# Reading a minibinder's interface with an archaeal MPN domain

Let's begin with a leucine. It sits just past the end of a strand in our target, an MPN domain-containing protein from Archaea, and our 69-residue minibinder gathers a loop and both helices around it.

Here is the target: MQQISRIDRETLGFILGASRSSHPREFAGVLRAAGDVVKEVLILPGTLSSDESAVLRLHMLPIDPSACGTVHSHPSTSASPSGEDLAMFAKFGYIHIIAASPYDERSWKAYNHRGEEVILEVVG

And here is the starting binder: MADMTVEFISDMSDRKAREFTRRLRRHFPGATIRRGREGGEQVVAVRLARRRVARLVLTALMILRELFN

Predicted starting complex, target first:
């Protein structure tokens, strides 16, 4: 298993921008890595939409081998995981990012599957 | 404040669709959840507060990983 230790700057910028665009709604996505770098975010359908409905075909959800974890935003200023977050972190993936208002480079944190904070080096 | 409907579509078995639905109900007791078939595919429709949709889809991914381990 490749350890995730870094995040691509453009990918982080996208996460923060998507979080701002969805505020006060929560944005959610699946993280994909290239090597040890979080490189891509796949936006989960319905999390950025203002529509009254969304359709998700389950076989099209991004659960391929490169999916390494999750990201979501909090409308509050806290990037700390909730009990629901901790339960999900324990069961899906091994790196998780929470972005909080105001969604700048100091208002996000990463966590391992145990909910322990990990430091991701921003590269690029 | 408005509600949103999310429809999950899959070719999973009736047994797996019932279990997927049961787990969703446990996680979202305030949501309206209906299961049916359309064209040979399972359709699980969840109506809930829009602010909960991100949590719903993340939870669905978690349940799928558990069911298809």
């Amino acid at each position: 298993m490749q350890q995730i230790s870094r995040i691509d700057r453009e990918t982080l910028g996208f996460i923060l921008g998507a979080s701002r665009s969805s505020h006060p709604r929560e944005f959610a996505g699946v993280l994909r890595a290239a090597g040890d770098v979080v490189k891509e975010v796949l936006i989960l359908p319905g999390t950025l939409s203002s529509d009254e409905s969304a359709v998700l075909r389950l076989h099209m959800l991004p659960i391929d081998p490169s999916a390494c974890g999750t990201v979501h935003s909090h409308p509050s200023t806290s990037a700390s995981p909730s009990g629901e977050d901790l339960a999900m972190f324990a069961k899906f993936g091994y790196i998780h990012i929470i972005a909080a208002s105001p969604y700048d480079e100091r208002s996000w944190k990463a966590y391992n599957h145990r909910g322990e904070e990990v430091i991701l080096e921003v590269v690029g | 404040m408005a509600d949103m409907t999310v429809e999950f579509i899959s070719d999973m078995s009736d047994r797996k669709a019932r279990e997927f639905t049961r787990r969703l109900r446990r996680h979202f007791p305030g949501a309206t959840i209906r299961r049916g078939r359309e064209g040979g595919e399972q359709v699980v429709a969840v109506r809930l507060a829009r602010r909960r949709v991100a949590r719903l889809v993340l939870t669905a991914l978690m349940i799928l990983r558990e069911l298809f381990n």

That leucine is target Leu58. The binder's first strand pairs with the strand leading up to it, while the binder's second helix covers a largely hydrophobic surface alongside. Every structure and every change in binding here is predicted by computer, and none is measured. Each round modifies the best design so far, which we'll call the template.

## The helices and the surface beneath them

Round one pairs F20K with E66L. Binder Phe20, in the first helix, rests against target Leu58, and binder Glu66, in the second, forms a salt bridge with target Lys91. The pair comes out far behind in the prediction, with no reliable placement on the target. Losing either the hydrophobic contact or the charge pair could be responsible.

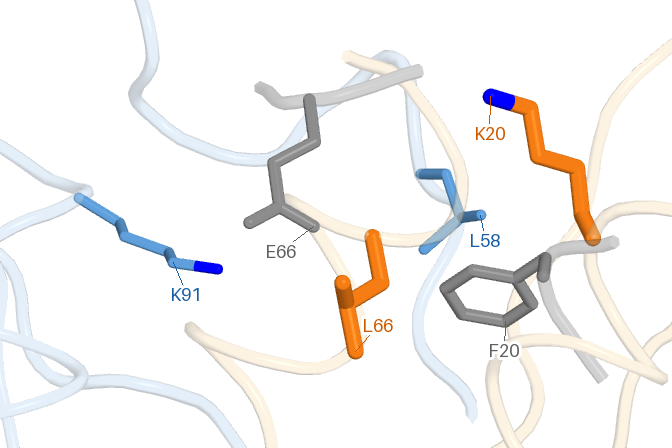
F20K and E66L are overlaid on the earlier pose near target Leu58 and Lys91, with old side chains gray, new ones orange and target residues blue. Only one of the repeated predictions is pictured each time, with dashes for its possible hydrogen bonds; some don't hold up in repeat predictions, and the text doesn't count them.

Next is L58R. The binder's own Leu58, in the second helix, nestles among target Ala28, Leu44, Thr70 and Met88. We get a much weaker predicted binder, whose position is uncertain. This mostly nonpolar pocket probably cannot accommodate a long, charged side chain.

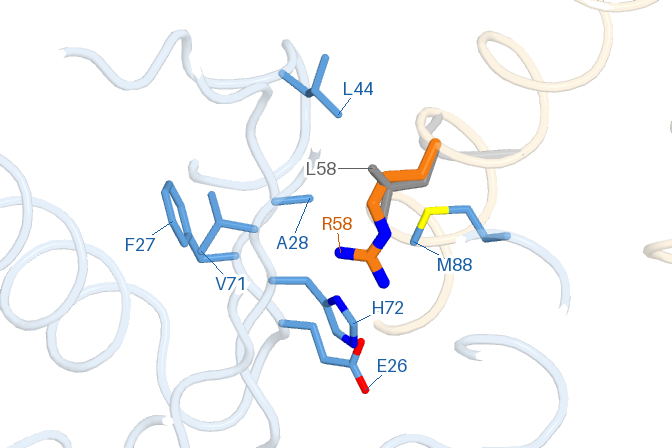
L58R is overlaid on the earlier pose near target Ala28, Leu44, His72 and Met88.

Round three, R50Y, replaces a second-helix arginine that lies against target Arg25 and hydrogen-bonds to the backbone of target Ser50 and Asp51. It falls behind in the prediction. No dependable pose emerges, perhaps because this template relies on those hydrogen bonds.

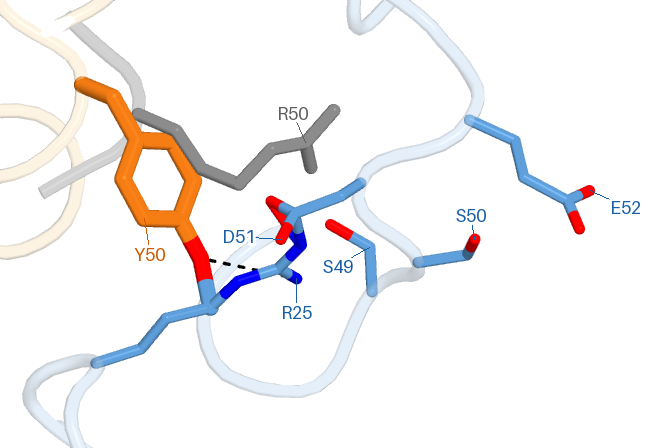
R50Y is shown with target Arg25, Ser50 and Asp51.

What about R52K, where binder Arg52 forms a salt bridge with target Glu84? Expected binding hardly moves. The lysine finds no lasting partner, suggesting that this bridge contributes little. Our template is still the starting design.

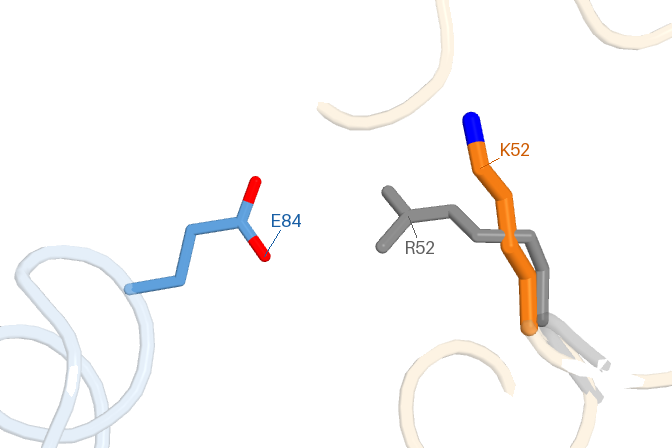
R52K appears beside target Glu84.

## The paired strands

Round five is E7Y. Binder Glu7, in the first strand, makes backbone hydrogen bonds with target Ala54 and Leu56. The prediction is about level, and the template stays. Tyrosine keeps those bonds, which need no particular side chain, and adds contact with target Ser53 and Val55 to no evident benefit.

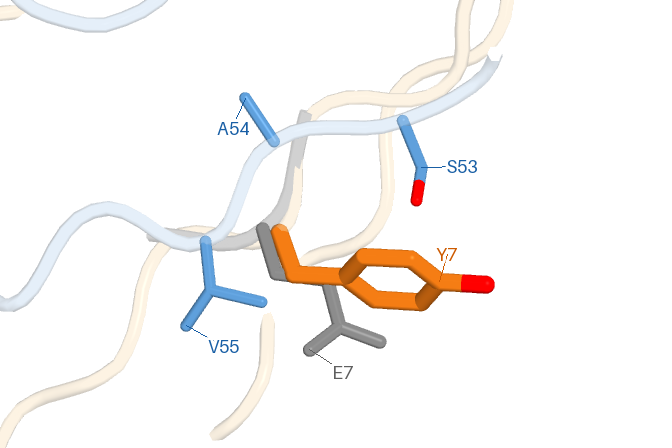
E7Y is shown with target Ser53, Ala54 and Val55.

Round six combines D3Y and V6I on the same strand. Binder Asp3 only grazes target Glu52, as binder Val6 does target Ala54 and Leu56. This design comes out ahead in the prediction and becomes the template. Tyr3 remains marginal, but Ile6 now presses against target Leu56, and binder Met4 reaches target Gly46. Isoleucine's extra carbon may fill a gap, though we cannot credit either replacement alone.

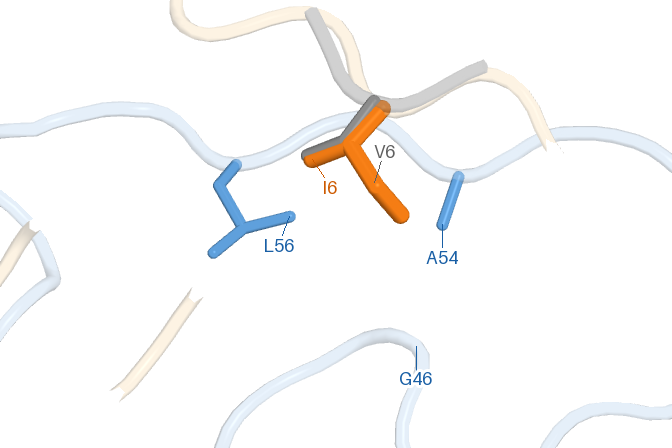
V6I appears with target Gly46, Ala54 and Leu56.

Now take E7F with L61I. Binder Glu7 has its backbone bonds, and binder Leu61, in the second helix, touches target Phe92. The result is expected to bind about as well, so neither is kept. Phe7 lies against target Ser53 and Val55, and Ile61 meets target Leu44, Leu61, Pro62 and Phe92, while binder Leu58 loses target His72. Added contacts need not improve a design.

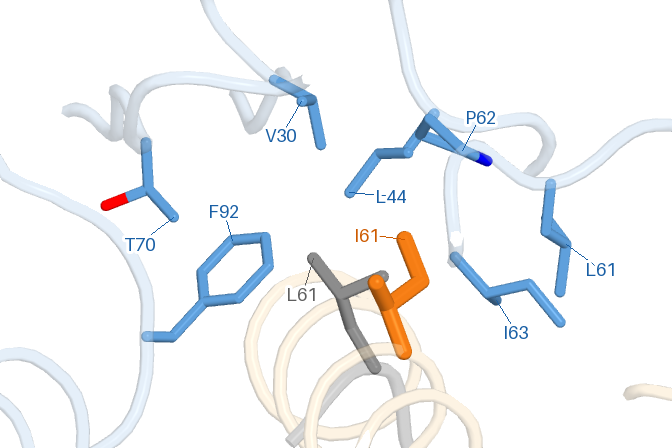
L61I is shown among target Leu44, Leu61, Pro62 and Phe92.

## The second helix's hydrophobic face

Round eight brings R65F, where binder Arg65 leans on target Phe92. The variant is expected to be a stronger binder, and we carry it forward. Phe65 contacts target Lys91 and Phe92. A ring plausibly suits that aromatic neighbour and the lysine's hydrocarbon stem, and it removes a positive charge near the lysine.

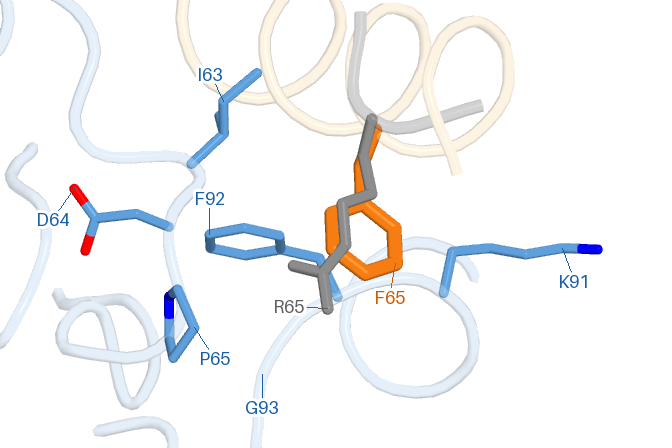
R65F appears near target Ile63, Lys91 and Phe92.

In round nine we have V57Y and F65Y. Binder Val57 touches target Leu44 and Leu56, and Phe65 has the contacts just described. The prediction is roughly a tie, leaving the template unchanged. Tyr57 and Tyr65 hydrogen-bond to the backbone of target Pro45 and Pro62, respectively, but binder Val53 loses target Gly46 and binder Leu58 loses target Ala28. Gains and losses may cancel.

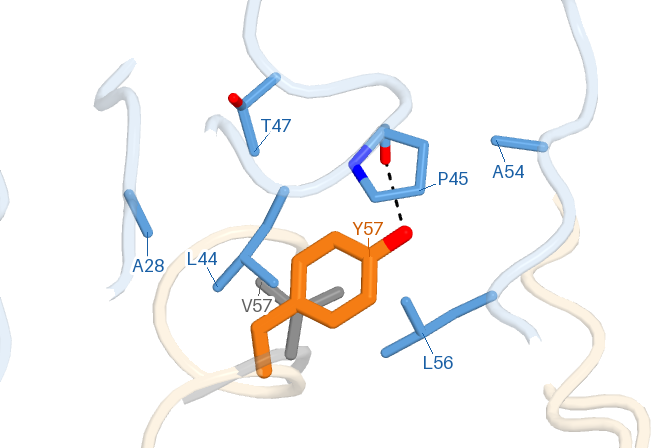
V57Y is shown with target Leu44, Pro45, Thr47 and Leu56.

Round ten tries L58R on this template, where binder Leu58 sits against target Ala28, Thr70, His72 and Met88. It lands far behind in the prediction, again without a trustworthy pose. The changes elsewhere apparently leave this pocket no more welcoming to arginine.

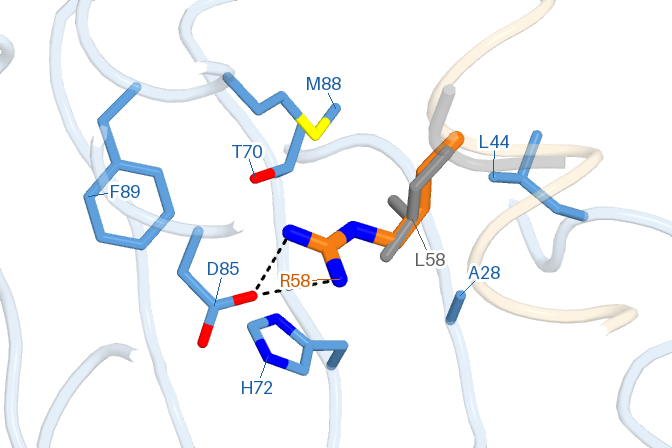
L58R appears among target Ala28, Thr70, His72 and Met88.

## The loop after the first strand

Round eleven is I9P. Binder Ile9 touches target Val55 and Arg57 and makes backbone hydrogen bonds with target Leu56 and Leu58. The replacement comes out far ahead in the prediction, giving us a new template.

Pro9 rests against target Leu58 and His59, and the strand pairing slides by two residues. Binder Tyr3 now bonds to the backbone of target Glu52 and Ala54, binder Thr5 to target Ala54 and Leu56, and binder Glu7 to target Leu56 and Leu58. Proline has no amide hydrogen to donate, so it may disfavor the old pairing and settle the strand into a better-fitting one.

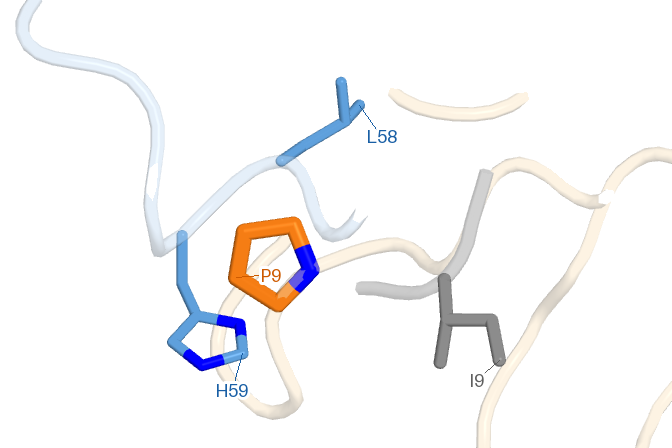
I9P is shown at target Leu58 and His59, with the old binder overlaid on the new pose.

## The second helix and its charged neighbours

With R55E, we reverse the charge of binder Arg55, which forms salt bridges with target Glu84 and Asp85. A weaker binder is expected. Glu55 puts negative charge beside target Glu84, and binder Arg52 loses its bridge too. Repulsion and lost charge pairing are the likely causes.

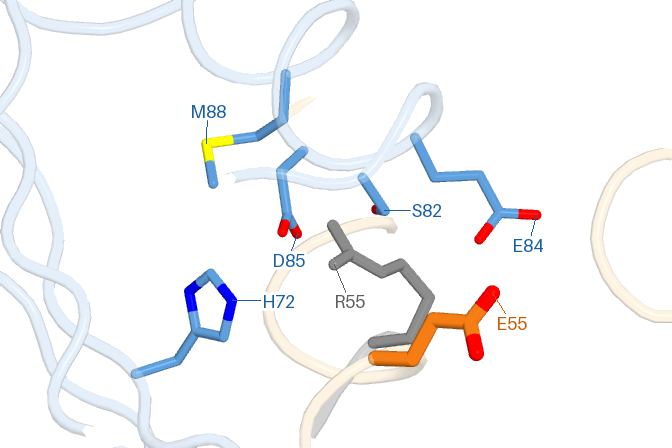
R55E appears with target Glu84 and Asp85.

Round thirteen, V57I, adds a carbon where binder Val57 meets target Leu44 and Leu56. The prediction puts it far behind. Ile57 retains only target Leu44, and binder Leu61 loses target Phe92. Tyrosine was tolerated here alongside F65Y, so shape may matter more than bulk, but the contacts don't explain so large a drop.

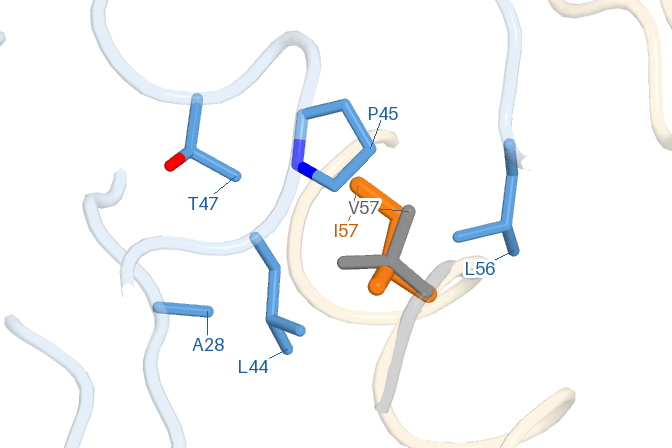
V57I is shown with target Leu44 and Leu56.

Then comes L61E, where binder Leu61 lies against target Leu61 and Phe92. This is expected to be a much weaker binder. Glu61 touches target Leu58 and Leu61 but leaves Phe92, and contacts shift elsewhere, with binder Pro9 losing target His59. Placing a carboxylate among leucines probably costs it favorable contact with water.

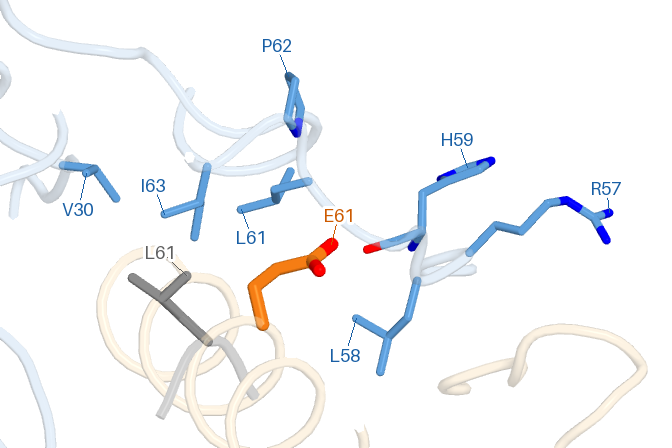
L61E appears among target Leu58, His59 and Leu61.

Round fifteen is R50Q. In the template, still that of round eleven, binder Arg50 lies against the like-charged target Arg25 and forms a salt bridge with target Glu52. Predicted binding is essentially unchanged. Gln50 still touches Arg25, and shedding both a repulsion and an attraction may even out.

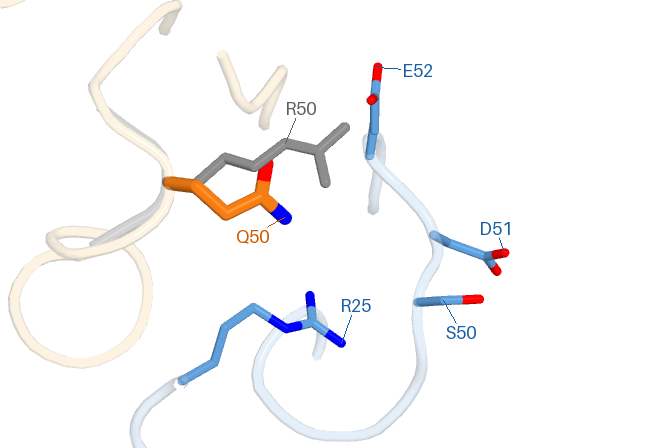
R50Q is shown with target Arg25 and Glu52.

Round sixteen applies R50Y to that same arginine, between target Arg25 and Glu52. It comes out about even in the prediction and is not kept. Tyr50 touches both residues. Unlike in round three, the arginine has no hydrogen bonds to the target backbone to lose, which may explain the difference.

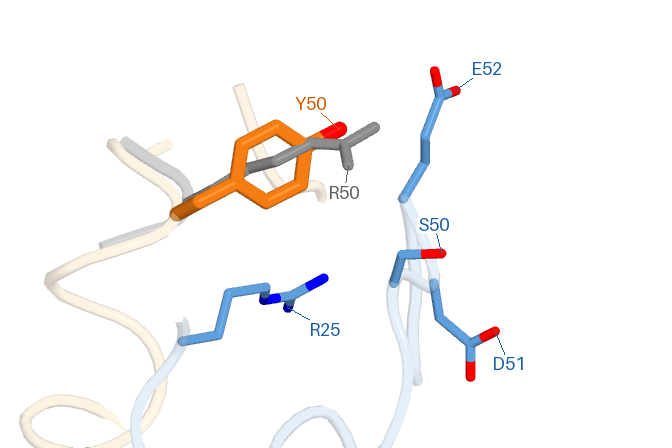
R50Y appears with target Arg25 and Glu52.

## The whole interface

The best design comes from round eleven. It carries D3Y, V6I, I9P and R65F, and is expected to be a far stronger binder than the start.

Its sequence is: MAYMTIEFPSDMSDRKAREFTRRLRRHFPGATIRRGREGGEQVVAVRLARRRVARLVLTALMILFELFN

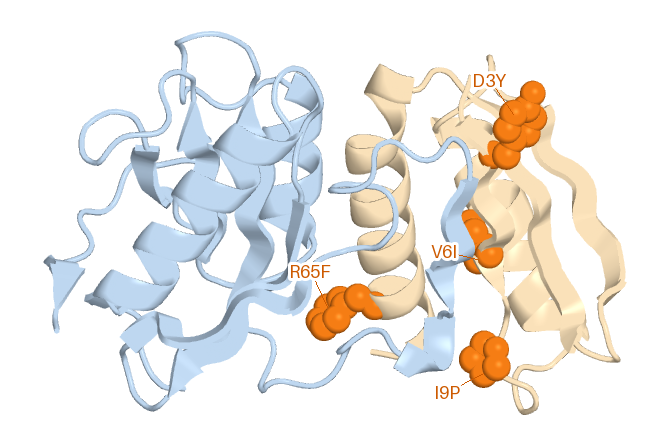
The final complex shows the target in pale blue and the binder in pale orange, with side chains changed from the start as orange spheres.

So what does this target want? The predictions favor backbone pairing through binder positions 3, 5 and 7, followed by proline at 9 against target Leu58 and His59. Tyr3 and Ile6 help as a pair, while aromatic rings at 7 brought no gain in the earlier pairing.

On the binder's second helix, they favor valine at 57, leucine at 58, an aliphatic side chain at 61 and phenylalanine at 65, with arginine at 55 facing the target's acidic patch. Binder position 52 accepts lysine, and tolerance at 50 depends on the template.

They argue against charge at binder positions 58 and 61, glutamate at 55, isoleucine at 57, and giving up Phe20 and Glu66 together.